User: The target is the ribonuclease VapC: MASASPARIYVDSSVLVAAFATDDERRPKVSAWLPVVLDRLATSSLSEVEVIRALARRATPPSLLADADELLDQIWLLDVTTDIREAAIAVRPTILRSLDALHVATAVQAGAEDFATFDQRQGVAAEEMGLRLVSPALR
The starting design is a 92-residue minibinder: MVDFYIGPFLIRIVYDEKSGNIAVYIAGLENPIPLPARDIRPKAIAALRSKDPEERERILKAMLKEKLKKLLNFYPPDSPQAKLFREVLAEY
How does it sit?

Model: Every structure, and every gain, loss or tie, is computed rather than measured. The binder's third strand and following loop cover target W76 with N21, A23, P32 and P34, and N21 hydrogen-bonds to the backbone of target L77. Binder R38 forms salt bridges with target E48, D69 and D73. On the second helix, binder K67, L71 and F74 gather around target Q74, while binder N31 and Q81 hydrogen-bond to target D39. This is our working design, against which each variant is compared until a better one replaces it.

User: Is the A62R variant predicted to bind worse than the working design?

Model: No, it is about equivalent, and the swap is not kept. Neither alanine nor arginine at this second-helix position makes lasting contact with the target, although some binder loop contacts rearrange.

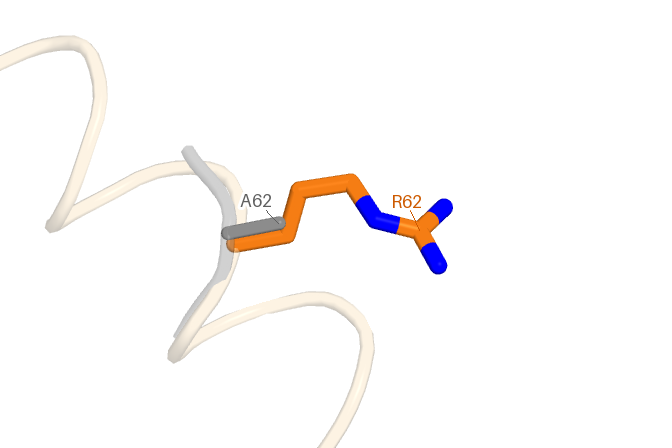
A62R, with the old side chain gray and the new one orange; target residues, blue in these close-ups, are too distant to appear. Dashes in these pictures mark polar contacts in a single prediction; only those that persist from model to model count as bonds in the text.

User: Claim: P34E with D39E leaves predicted binding about equal. True or false?

Model: False; it is predicted to bind far worse, with no dependable pose. Binder P34 rests against target I75 and W76, a hydrophobic surface likely to suit glutamate poorly. Binder position 39 also stays acidic, having started near target D73. Either swap could be responsible.

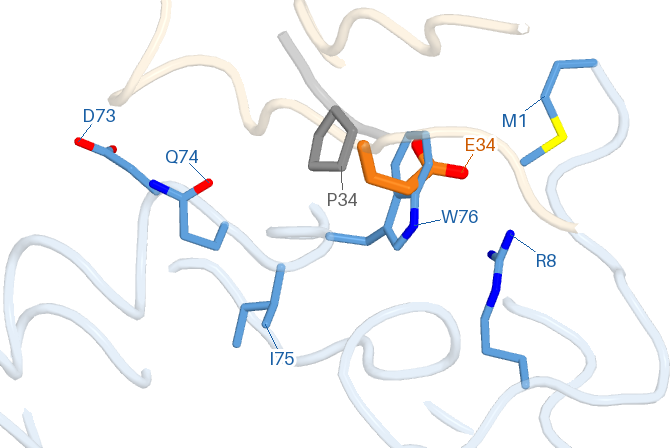
P34E laid onto the earlier pose, near target I75 and W76.

User: After N21Y and K70R, how well is it expected to bind?

Model: Probably far less well; the model cannot place it reliably. Tyrosine may be too bulky where binder N21 meets target W76 and L77. Binder K70 only grazes target E70 and Q74, but its swap cannot be cleared of blame.

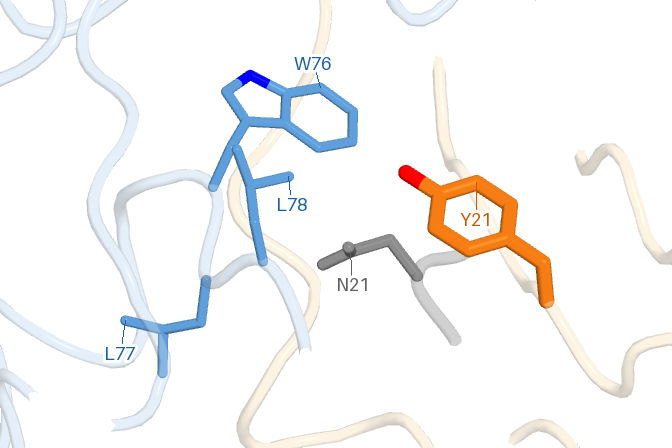
N21Y laid onto the earlier pose, beside target W76, L77 and L78.

User: Is P32E worth synthesizing, judging by its predicted affinity?

Model: No, it is predicted to bind far worse, and its position becomes uncertain. Binder P32 lies against target W76 and restrains its own loop. Glutamate presumably gives up both that compact nonpolar fit and the stiffness.

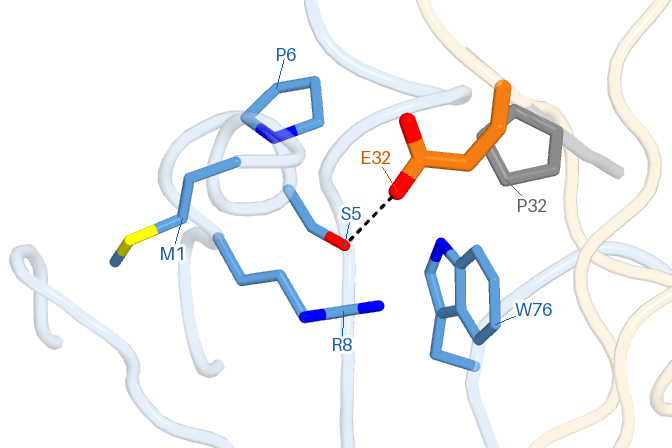
P32E with target P6, R8 and W76.

User: Is N31Q with K70Y expected to bind worse?

Model: Yes, far worse, with no trustworthy docking. Glutamine retains binder N31's amide, but its extra length may spoil the hydrogen bond to target D39. The tyrosine at the interface's edge could also be the cause.

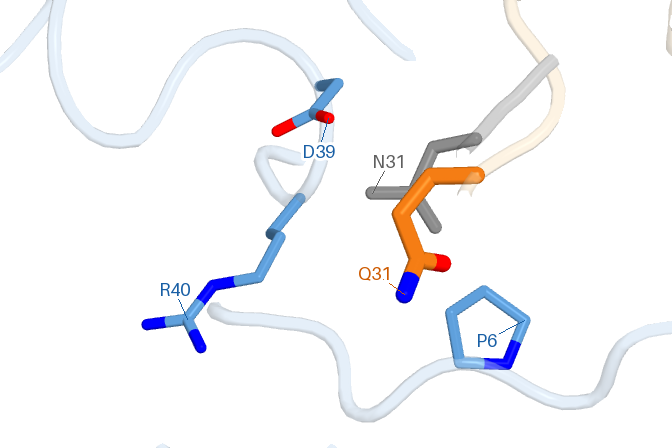
N31Q near target P6, D39 and R40.

User: Claim: K18E and the working design are predicted to bind about equally. True or false?

Model: True, about equally, so K18 stays. This binder loop lysine merely brushes target T81, and glutamate finds no stable partner, which probably explains why reversing the charge matters little.

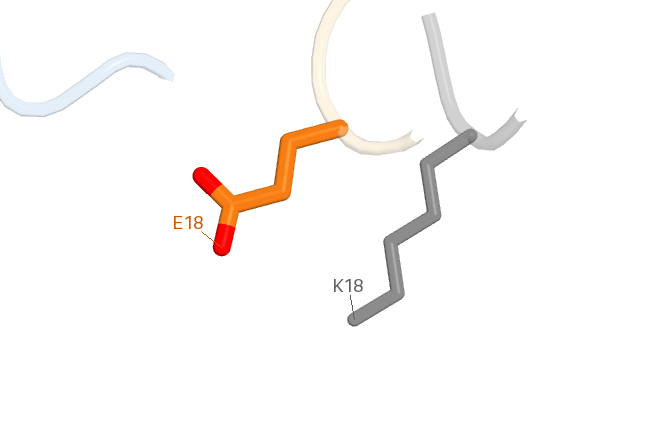
K18E, with no target residue close enough to draw.

User: After N31P, how well is it predicted to bind?

Model: Probably far less well. Proline still touches target D39 but cannot donate asparagine's hydrogen bond, and neighboring binder P32 comes off target W76. This lone swap suggests that N31 supplies both a polar anchor and a suitable loop shape.

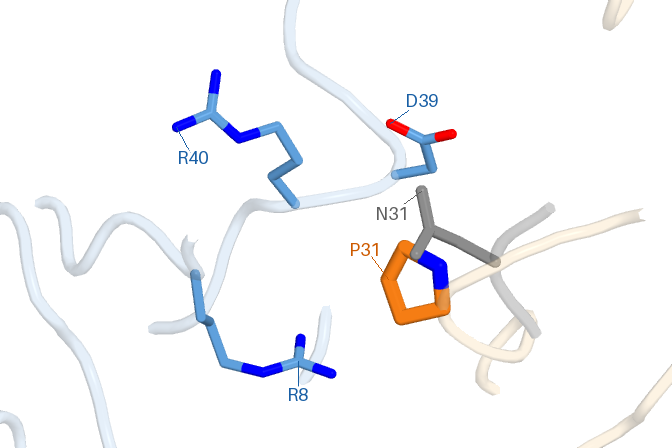
N31P with target R8, D39 and R40.

User: Is K67A with Q81D worth synthesizing?

Model: No, it is expected to bind far worse, and no convincing complex emerges. Alanine cannot make binder K67's hydrogen bonds to target Q74 and the D73 backbone. In the binder's third helix, aspartate replaces Q81's donor to target D39 with a like charge. Their separate costs are unknown.

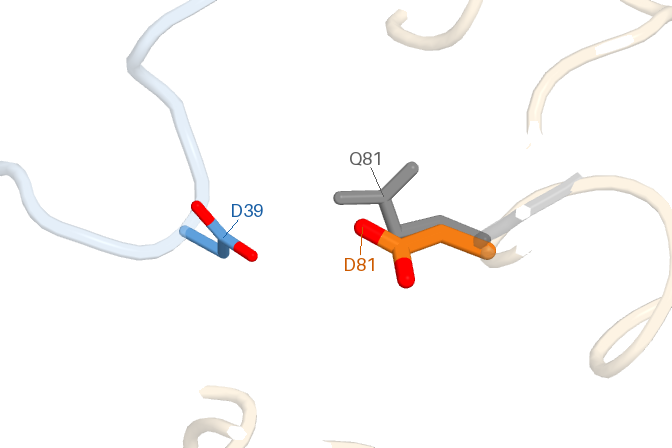
Q81D laid onto the earlier pose, beside target D39.

User: Is Y25V predicted to bind worse?

Model: Yes, far worse. Neither residue at this third-strand position holds a contact with the target, yet binder P32 loses target W76 and binder R38 loosens against target D69. The tyrosine may support the binding loop from within the binder.

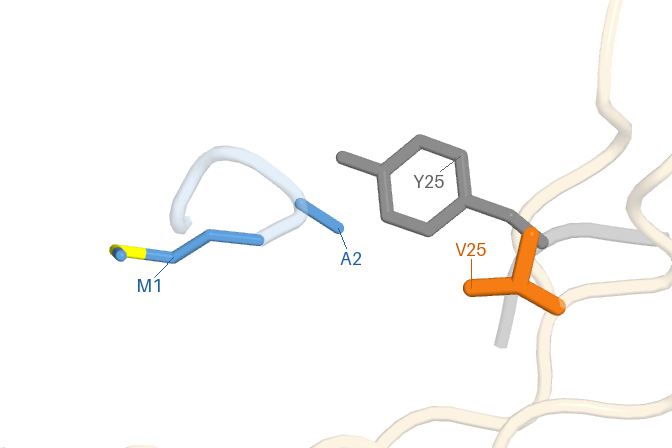
Y25V near target M1 and A2.

User: Claim: P32W leaves predicted binding about equal. True or false?

Model: False; the prediction is far worse, without a credible pose. A large aromatic replaces binder P32 beside target W76 no better than glutamate does, suggesting that proline's compactness or backbone constraint matters more than hydrophobicity alone.

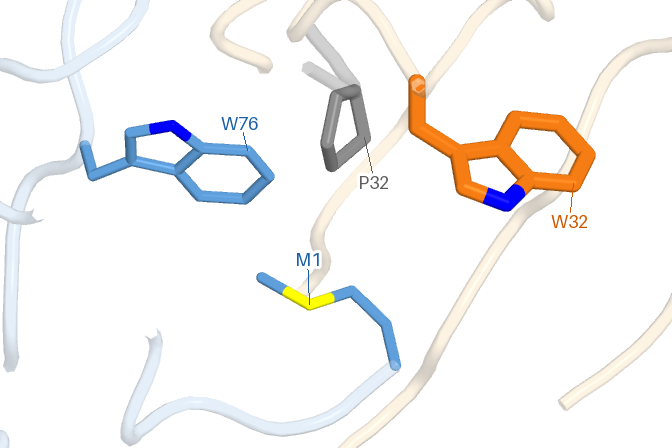
P32W laid onto the earlier pose, near target M1 and W76.

User: After N21H and N31K, how well is it expected to bind?

Model: Probably far less well. Histidine keeps contact with target W76 but drops the bond to target L77's backbone. Lysine, despite its charge, leaves target D39 and lies against target R40. Either lost hydrogen bond could contribute.

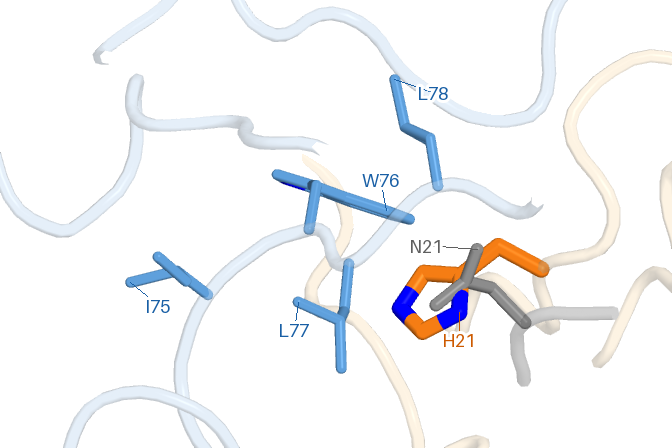
N21H beside target I75, W76, L77 and L78.

User: Is F74W worth synthesizing?

Model: Yes, likely worth it: predicted binding improves, and it becomes the working design. Like phenylalanine, the tryptophan lies against target E70, L71 and Q74. It gives up target L38 but reaches F20 and D67 and hydrogen-bonds to E70. The broader ring and its NH donor plausibly suit this partly greasy, partly acidic surface. Binder P36 also settles against target D73 and L77.

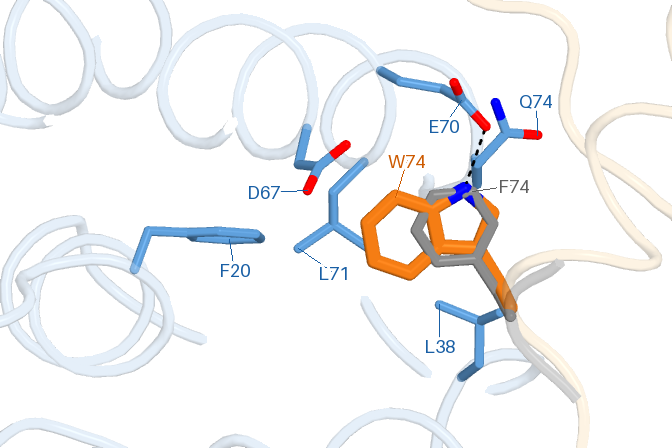
F74W among target F20, L38, D67, E70, L71 and Q74.

User: Is A37D with W74F expected to bind worse than that working design?

Model: No, it is predicted to bind better and takes over as the working design, differing from the start only by A37D. Restoring phenylalanine gives up target F20, D67 and the E70 hydrogen bond, and binder N21 loses its backbone bond. In the binder's loop, D37 touches target D73, where alanine had no lasting contact. Those like charges should repel, so the contacts do not explain the gain.

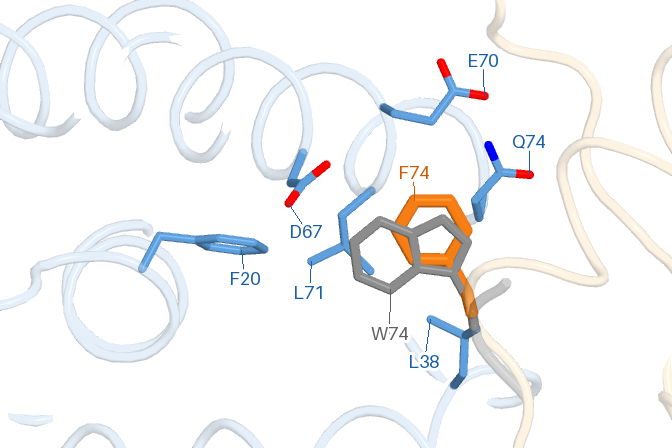
W74F among target F20, L38, D67, E70, L71 and Q74.

User: Claim: D39G leaves predicted binding about equal. True or false?

Model: False; it is predicted to bind worse. Glycine removes a like charge near target D73 but makes no contact itself, and binder Y75 loses touch with the target's own D39. Added loop flexibility may outweigh any relief from repulsion.

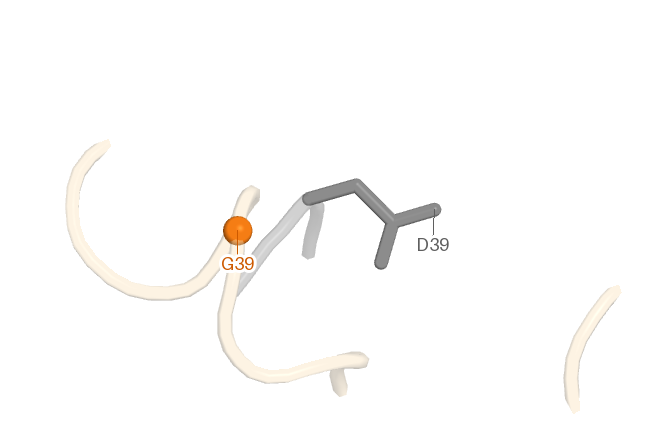
D39G, with no target residue within drawing range.

User: After P36F, how well is it predicted to bind?

Model: Probably far less well. Binder P36 nestles against target D73 and L77, whereas phenylalanine holds on to neither. Binder R38 gains contacts without rescuing the result, so a small, rigid residue seems to suit this part of the loop.

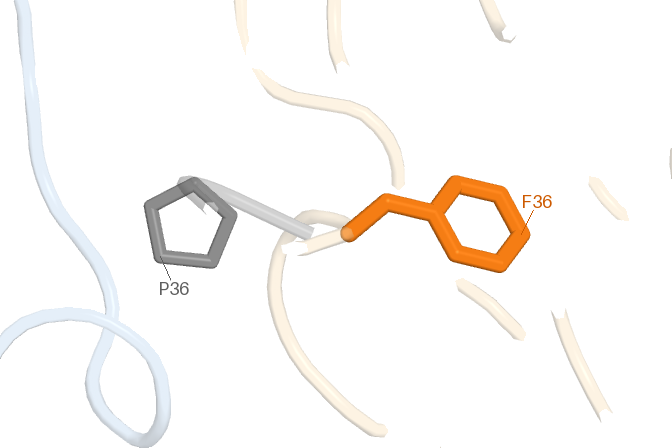
P36F, with the old binder laid onto the new pose and no target residue near enough to show.

User: Is S50N worth synthesizing?

Model: No, it is predicted to bind worse. Neither side chain at this binder loop position engages the target. Binder P36 loses target D73 and L77 while binder R38 gains contacts, but why this swap would cause that is unclear.

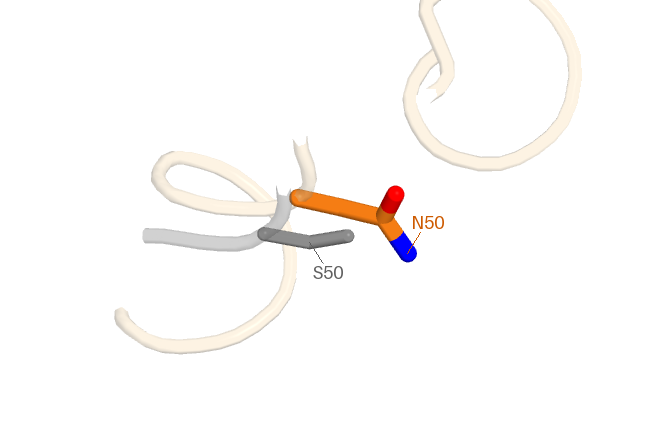
S50N, with no target residue close enough to appear.

User: Is N21L with I33M predicted to bind worse?

Model: Yes, far worse. Leucine loses asparagine's contact with target W76 and only skims target L77, while binder position 33 remains marginal to W76. Binder P32 and P36 also lose target P6 and L77, respectively. Either swap might unsettle the loop.

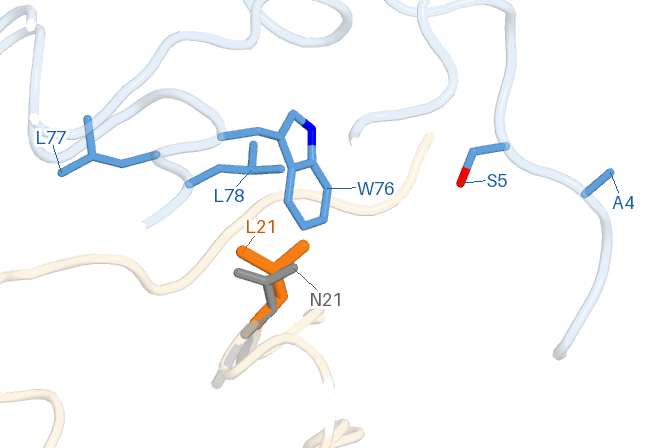
N21L near target W76, L77 and L78.

User: Claim: N21Q with I40V leaves predicted binding about equal. True or false?

Model: False; the prediction is worse. Glutamine keeps target W76 and restores the bond to target L77's backbone, while binder position 40 stays out of contact. However, binder P36 leaves target D73 and L77. That may offset the regained bond, though neither swap is isolated.

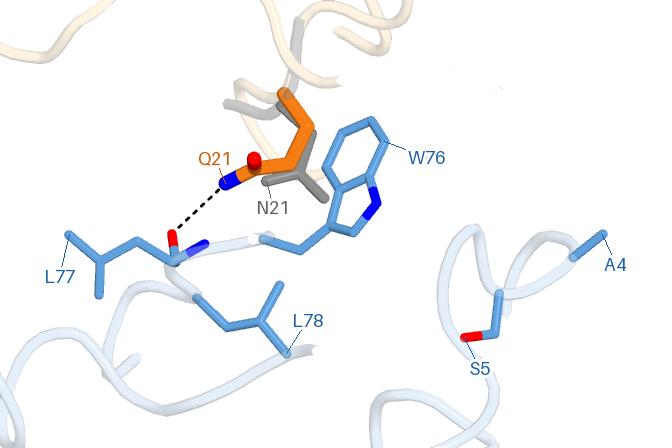
N21Q near target W76, L77 and L78.

User: After A23I and P34L, how well is it expected to bind?

Model: Probably far less well. Both new side chains still touch target W76, and leucine keeps target I75, but the pose shifts and binder P36 loses target L77. The extra bulk, or the missing proline, may prevent the earlier fit.

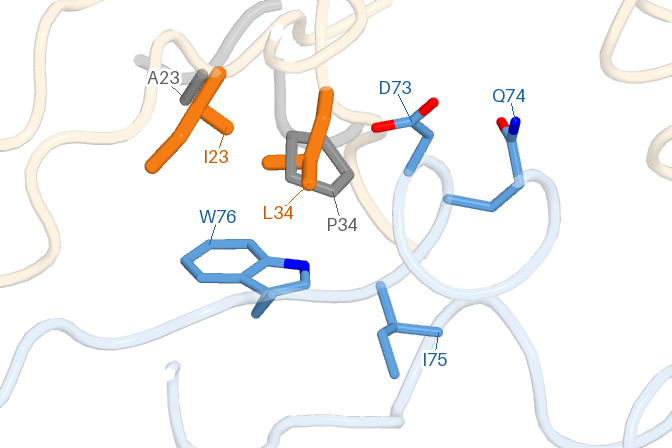
P34L and A23I with target D73, Q74, I75 and W76.

User: Which design comes out best, and what does this target want?

Model: The best is the starting design with A37D alone: MVDFYIGPFLIRIVYDEKSGNIAVYIAGLENPIPLPDRDIRPKAIAALRSKDPEERERILKAMLKEKLKKLLNFYPPDSPQAKLFREVLAEY

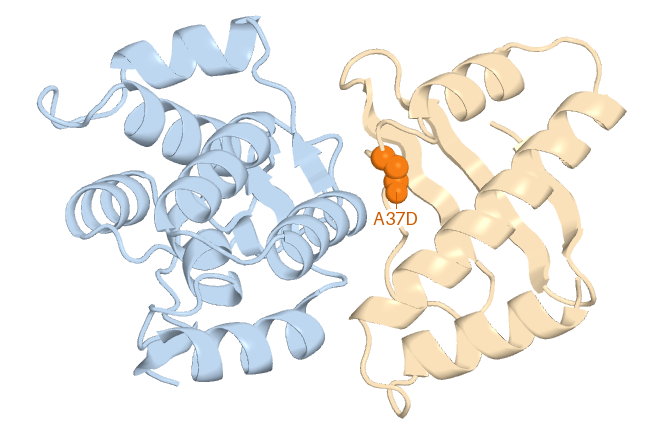
The final complex, with the target pale blue, the binder pale orange and the changed side chain as orange spheres.

Its modelled interface is confident, and it is predicted to bind far better than the start. That comparison isolates the aspartate's benefit, though its mechanism remains unclear.

The predictions favor compact side chains around the target's I75, W76 and L77: binder N21, A23, P34 and P36, with P32 next to target P6. The evidence is clearest for the prolines at 32 and 36, since the others change only in pairs.

They also favor hydrogen-bond donors toward target D39, especially binder N31. The best design retains Q81 there, K67 beside target D73 and Q74, and R38 bridging target E48 and D69, although extra R38 contacts do not track improvement. Binder position 74 suits an aromatic against target E70, L71 and Q74; tryptophan helps on the starting design but is untested alongside D37.

The predictions argue against putting bulk or charge in place of the loop prolines, removing those donors, or trimming binder Y25. They also favor keeping binder D37 and D39 despite the nearby acidic target D73, so an apparent charge clash is not enough reason for a swap.